The starting design is a 73-residue minibinder that lays two helices against a putative pre-16S rRNA nuclease from Gammaproteobacteria.

Target: MSQQPRRILAFDFGTKRIGVAIGQEVTGTATPLAALSAKDGIPDWQLLTSLIKQWQPDAFVVGIPLNMDDSSSEMAVRARKFCHRLHGRYHKPSYGMDERLSTFAAKSELASEAAATYNITSVDSLAAKLILESWFQQQTIVKES

Starting design: NNWTVDEKIEYVEGQERATERQIADKLEEIKAMEDGSEAARELASNILFAKEAAQFYADDYAKLEEMRKAAQQ

In silico complex, binder last:
């Protein structure tokens, strides 16, 4: 693991849309970016490559949509597959962020707030922001012990 | 990582300055290009993306500065 803080591109995987956020370990915060359209979980790779060339992330984070019912187990498998594709295609570390209940609650809350005040930033990209900020917080838990 | 808030600010300020330098370089490059060419339009698009990145770093800088100001009060 590099001692230098990293820039991370994060994703909220979906079969029709993939939320995107960019953030830095130095701040522990993230900013939503425009979501990617997807066909059965496959994004426009040219657009994604352009984002990666622009932001030059050091690593990727992909939310793994787990909850307490079986409906999320298929999506979690697909999200992990997407995570592996990022690594294979771009040769950068790619991490799954396993978020139960808090990710689900945050997505529901964001959807309500986005519908009320939202312009063009998708709810999926706000979810990607929360996924990445949660991932940053996990990385700092060791510091508290 | 054990960076102070001042070290974090210096790091992000460096990111912003590097991005502004990239924008300046691209603006000089586009002057040498044929107006309306595909290459010029692509470079103009890349300049717009670089400006978005500069704003992102500027926002991170501002956030860290607010943290520093709060700690001084």

All structures and outcomes described here are computed predictions, untested by experiment.

On the binder's second helix, Phe56 rests against target Ile22, Gly23, Gln24, Thr31 and Trp55. To one side, binder Phe49 and Ala53 meet target Gln54 and Trp55; to the other, binder Asp60, Lys63 and Leu64 line the target loop bearing Thr27 and Thr29. The first helix and the loop before it cover target Pro5 and Val26. Each variant is made from, and compared with, the best design so far, called the reference.

## Variant 1: positions 20, 53 and 56

Binder Glu20 goes to Gln, Ala53 to Ser and Phe56 to Met. Glu20 has no lasting contact with the target, Ala53 touches target Trp55, and Phe56 fills the patch around target Ile22. The result is a large predicted loss, and the binder can no longer be placed reliably. A flexible methionine may be a poor stand-in for a flat ring, though the other substitutions could share the responsibility.

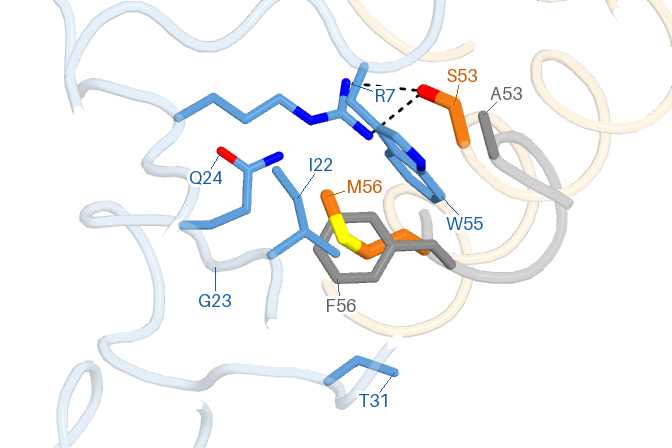
Phe56 to Met and Ala53 to Ser near target Ile22, Gln24 and Trp55, with old side chains gray, new ones orange and target residues blue. The close-ups each come from a single predicted structure, whose polar contacts are dashed; the text follows the consensus of the predictions, so the two can differ.

## Variant 2: position 46

Asn46, on the binder's second helix, grazes target Gln54 and is changed to Leu. Predicted affinity decreases, and no dependable arrangement emerges. A polar amide may suit the neighboring glutamine better than a hydrocarbon does, but so light a contact explains little.

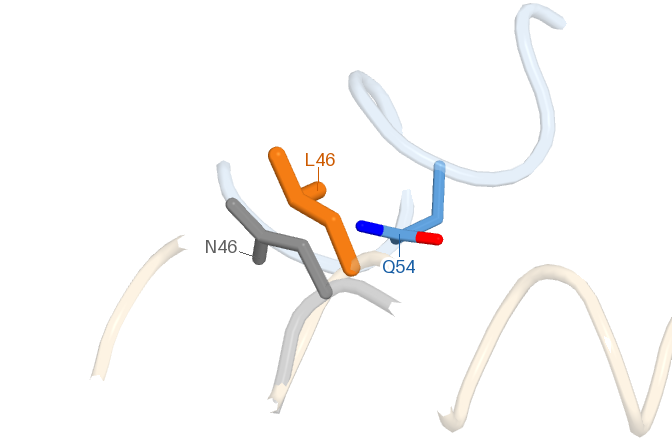
Asn46 to Leu beside target Gln54, overlaid on the reference pose.

## Variant 3: positions 15, 50 and 53

The binder substitutions are Gln15 to Arg, Ala50 to Leu and Ala53 to Arg. Gln15 hydrogen-bonds from the first helix to target Gln24, Ala50 has no regular partner, and Ala53 lies against target Trp55. The set is predicted to weaken binding greatly, leaving the binder's position uncertain. Every replacement is larger, so crowding is plausible, as is loss of the hydrogen bond.

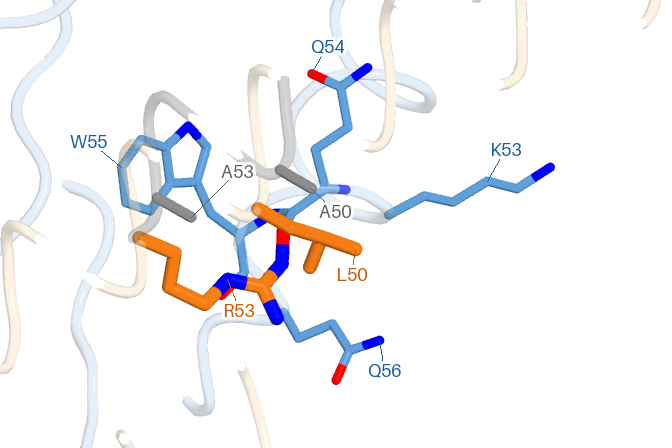
Ala53 to Arg and Ala50 to Leu near target Lys53, Gln54, Trp55 and Gln56.

## Variant 4: position 65

Glu65 to Arg reverses a charge on the binder's second helix, at a site with no persistent target contact. This brings a predicted gain, and the variant becomes the reference. Arg65 does not engage the target either, so contacts cannot explain the result; overall charge or helix stability may play a part.

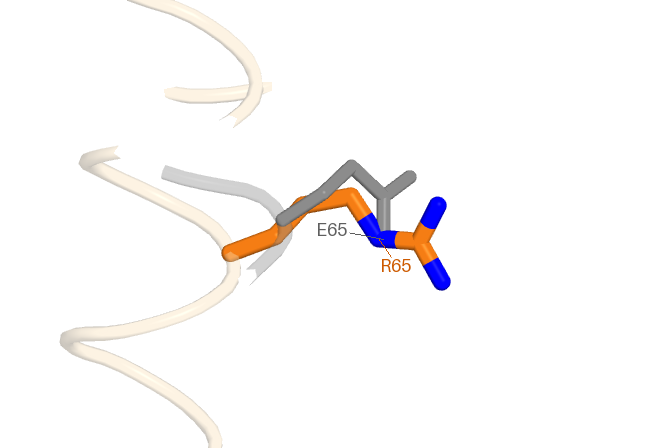
Glu65 to Arg, with no target residue near enough to show.

## Variant 5: position 52

Binder Glu52, which leans on target Trp55 from the second helix, becomes Asn. Predicted affinity decreases sharply, and the complex is poorly defined. Asparagine is shorter, uncharged and less favorable in a helix, so it may fail to reach the indole or may unsettle this central turn.

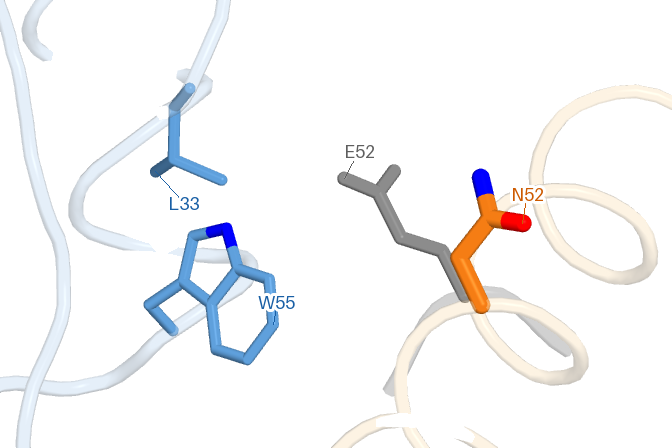
Glu52 to Asn near target Leu33 and Trp55, overlaid on the reference pose.

## Variant 6: positions 7, 12 and 60

This variant combines binder Glu7 to Val, Val12 to Ile and Asp60 to Gln. Glu7 touches target Met1 and Val12 touches target Val26, while Asp60 hydrogen-bonds to target Gln24 and rests on Thr27. A large predicted loss follows, with no trustworthy structure to inspect. Contacts on both helices are altered at once, so the cause cannot be assigned to any single substitution.

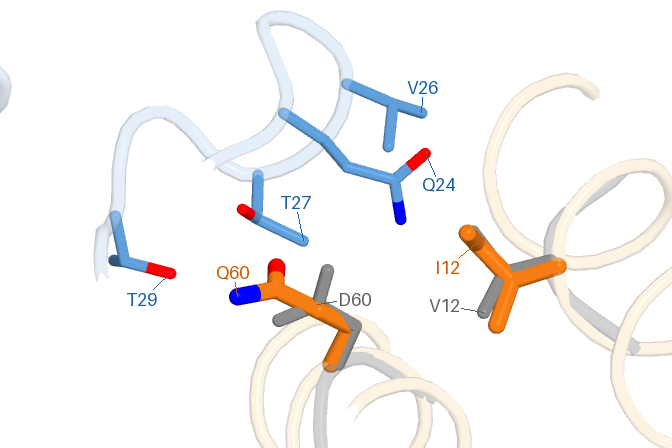
Asp60 to Gln and Val12 to Ile near target Gln24, Val26 and Thr27, overlaid on the reference pose.

## Variant 7: positions 1, 49 and 56

Binder Asn1 changes to Tyr, Phe49 to Ser and Phe56 to Tyr. Asn1 meets target Gln3, Phe49 covers target Gln54 and Trp55, and Phe56 occupies the central patch. Together they are predicted to diminish binding severely, and the docking becomes uncertain. Serine gives up an aromatic surface, and a hydroxyl at position 56 may be hard to bury; either could contribute.

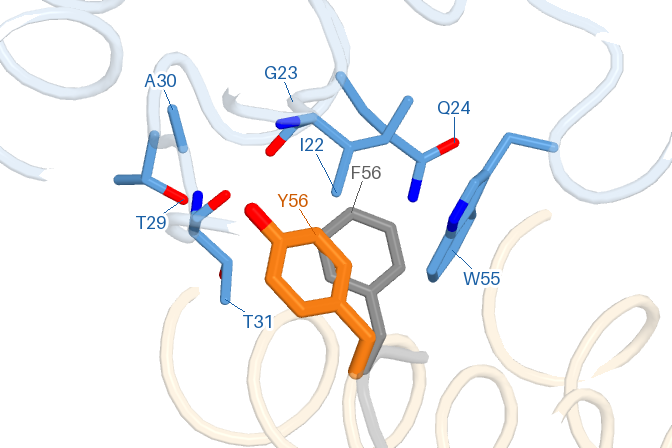
Phe56 to Tyr among target Ile22, Gly23, Gln24, Thr31 and Trp55, overlaid on the reference pose.

## Variant 8: positions 3, 53 and 63

Here binder Trp3 goes to His, Ala53 to Tyr and Lys63 to Asn. In the reference, Trp3 lies against target Met1, Gln4 and Pro5 and hydrogen-bonds to the Gln3 backbone. Ala53 touches target Trp55, and Lys63 hydrogen-bonds to target Thr29. The predicted loss is large, and no clear binding mode remains. Smaller residues at the ends of the interface and a bulky ring in the middle could each disturb the fit.

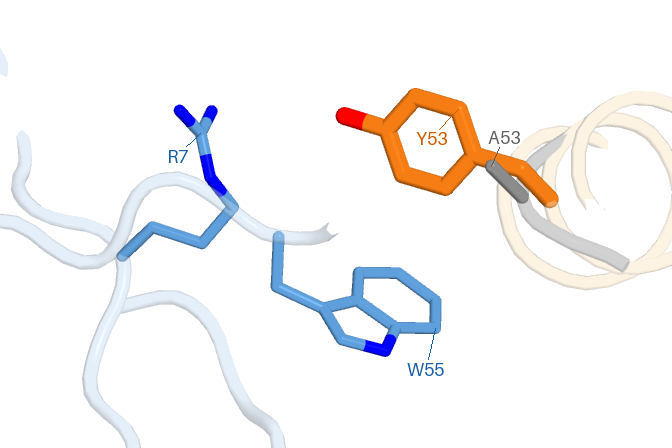
Ala53 to Tyr near target Arg7 and Trp55, overlaid on the reference pose.

## Variant 9: position 41

Arg41 to Lys keeps a positive charge at a second-helix site that does not engage the target. Predicted affinity is essentially unchanged, and the reference stands. Lys41 likewise finds no partner. Elsewhere, binder Trp3 loses touch with target Met1, which suggests that this contact matters little.

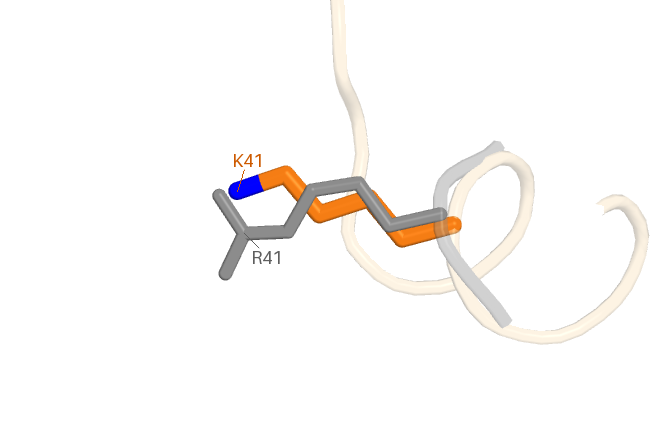
Arg41 to Lys, with no target residue close enough to draw.

## Variant 10: positions 37, 57 and 60

Along the binder's second helix, Ser37 becomes Glu, Tyr57 becomes Phe and Asp60 becomes Gln. Ser37 has no stable target contact. Tyr57, hydrogen-bonded to target Arg7 in the starting design, only brushes Arg7 and Gln24 in the reference. Asp60 bonds to target Gln24 and touches Thr27. The combination is predicted to boost binding strongly and becomes the reference, retaining Arg65.

Gln60 lies against target Gln24 and Thr27, hydrogen-bonding to both and to the backbone of Thr29. Neither Glu37 nor Phe57 holds a target contact. Elsewhere, binder Trp3 reaches target Val26, binder Ser45 bonds to target Gln54, and binder Gln22 bonds to that residue's backbone. Binder Val12 leaves target Val26, and Lys63 loses its hydrogen bond to target Thr29.

Glutamine reaches farther than aspartate and can donate hydrogen bonds as well as accept them, which may suit this threonine-rich loop. Its effect is not isolated, however, and the same substitution was part of the large predicted loss in variant 6.

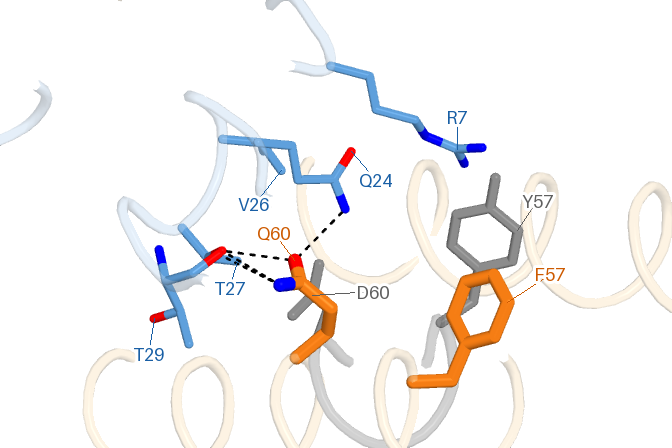
Asp60 to Gln and Tyr57 to Phe near target Arg7, Gln24, Thr27 and Thr29.

## Variant 11: aspartate at position 53

Binder Ala53, now only skimming target Trp55, is changed to Asp. This is predicted to weaken binding greatly, and the binder has no well-defined placement. A short carboxylate beside the indole probably loses water without gaining a partner, and aspartate also supports a helix less well than alanine.

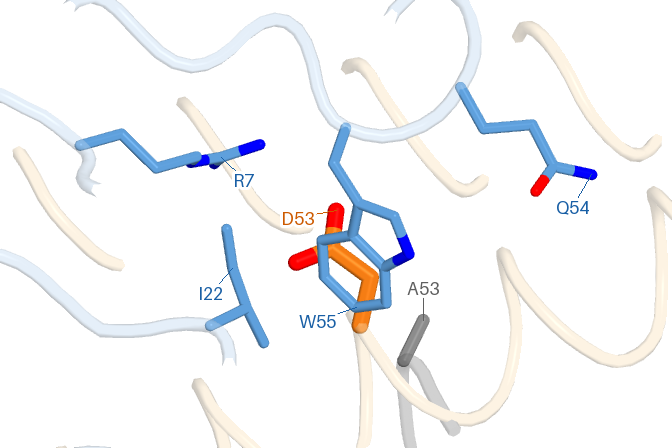
Ala53 to Asp near target Arg7, Ile22, Gln54 and Trp55, overlaid on the reference pose.

## Variant 12: position 45

Ser45 to Leu replaces a binder residue that hydrogen-bonds to target Gln54. Predicted affinity decreases steeply. Leu45 makes no lasting contact, and the bond from binder Gln22 to the Gln54 backbone also disappears. Binder Phe49 parts from target Trp55, and Glu52 from target Leu33. New contacts from binder Ala53, Phe57 and Gln60 to target Trp55, Arg7 and Thr29, respectively, do not compensate. The small hydroxyl side chain appears to help seat this end of the helix.

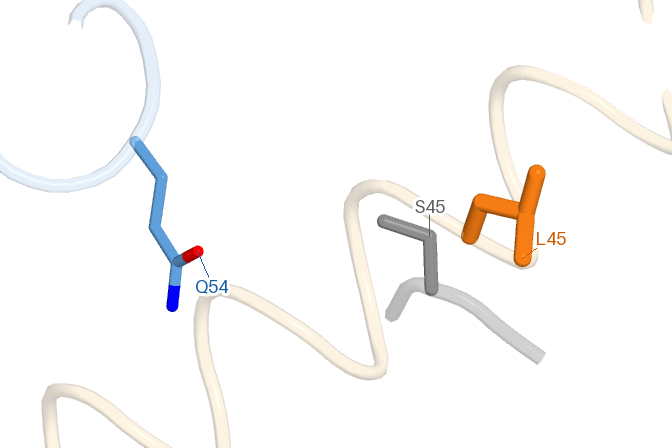
Ser45 to Leu beside target Gln54.

## Variant 13: glutamine at position 53

Binder Ala53, in glancing contact with target Trp55, becomes Gln. Predicted binding stays about level, so alanine is kept. Gln53 settles against Trp55, showing that a longer side chain can fit. The difficulty with aspartate is therefore more likely its charge or helix preference than its size.

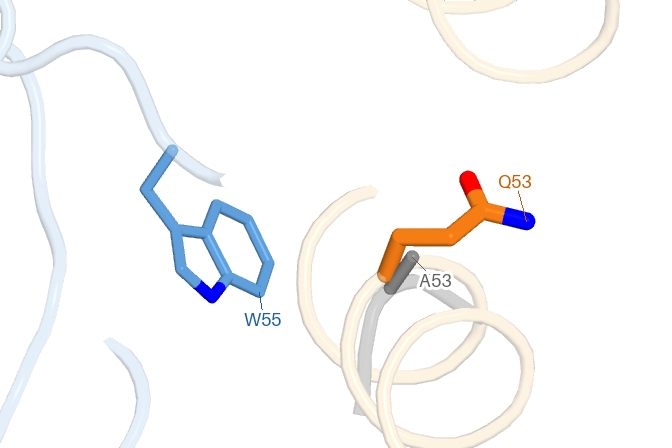
Ala53 to Gln beside target Trp55.

## Variant 14: positions 15, 49 and 64

The substitutions are binder Gln15 to Arg, Phe49 to Ile and Leu64 to Phe. Gln15 bonds to target Gln24, Phe49 covers target Gln54 and Trp55, and Leu64 rests on target Thr27. The outcome is a large predicted loss, without a reliable model of the complex. Arg15 also appeared in variant 3, which makes it a suspect, but reshaping either hydrophobic contact could matter as much.

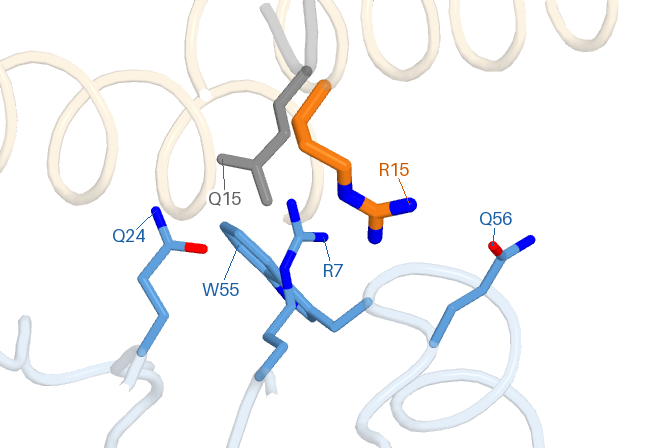
Gln15 to Arg near target Arg7, Gln24 and Trp55, overlaid on the reference pose.

## Variant 15: position 64

Leu64 to Gln alters the binder's contact with target Thr27, late in the second helix. It is predicted to diminish binding markedly, and the binder's orientation becomes unclear. Leucine probably gives the threonine's methyl group a nonpolar surface that an amide cannot supply.

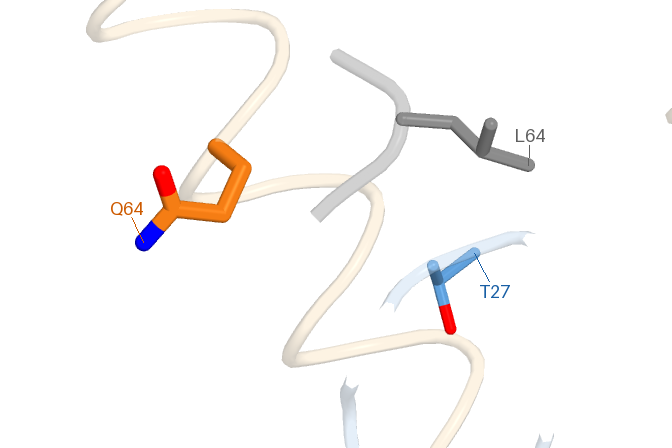
Leu64 to Gln beside target Thr27, overlaid on the reference pose.

## Variant 16: position 63

Binder Lys63, lying across target Thr27 and Thr29, is changed to Leu. Predicted affinity holds about steady, and the substitution is not carried forward. Leu63 touches the same threonines, suggesting that lysine serves here mainly through its hydrocarbon stem.

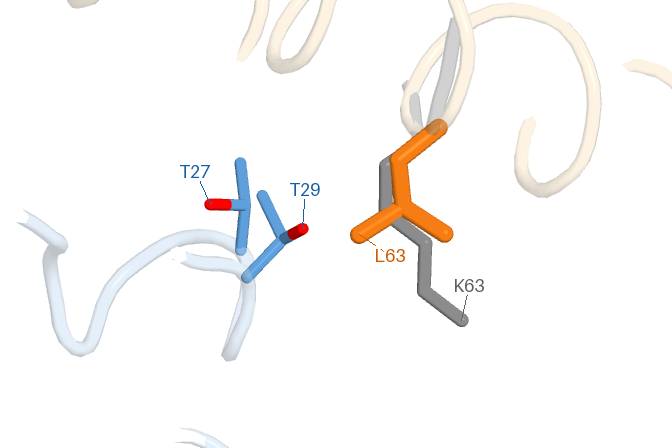
Lys63 to Leu beside target Thr27 and Thr29.

## The final design

The best design is variant 10, a large predicted gain over the start, with a confidently modelled interface. It carries Ser37 to Glu, Tyr57 to Phe, Asp60 to Gln and Glu65 to Arg.

Final design: NNWTVDEKIEYVEGQERATERQIADKLEEIKAMEDGEEAARELASNILFAKEAAQFFADQYAKLREMRKAAQQ

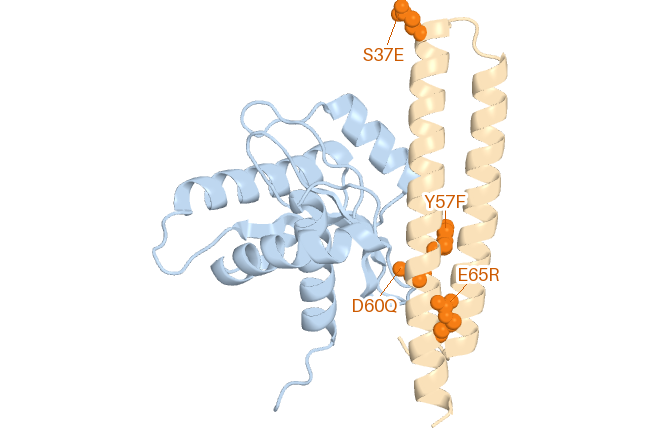
The final complex, with the target pale blue, the binder pale orange and side chains that differ from the start as orange spheres.

## What the target wants

The predictions favor an aromatic center: binder Phe56 on the patch formed by target Ile22 to Gln24, Thr31 and Trp55, with binder Phe49 over target Gln54 and Trp55. Every variant replacing either ring has a large predicted loss, though always alongside other substitutions.

At the target's Thr27 and Thr29 loop, the favored design offers a hydrogen-bonding Gln60, a nonpolar Leu64 and a hydrocarbon stretch at position 63, from either Lys or Leu. Near target Gln54, the predictions favor the binder's small, polar Ser45 and Asn46. Binder Glu52 reaches target Leu33 and the Ala34 backbone, while position 53 accepts a neutral Ala or Gln. Around the rim, binder Trp3, Lys8 and Tyr11 cover the target's Pro5 and Val26 region, Gln15 bonds to target Gln24, and the unvaried binder Gln55 and Asp59 meet target Thr31 and Tyr118.

The clearest things to avoid, each predicted to weaken binding on its own, are leucine at binder position 45 or 46, asparagine at 52, aspartate at 53 and glutamine at 64.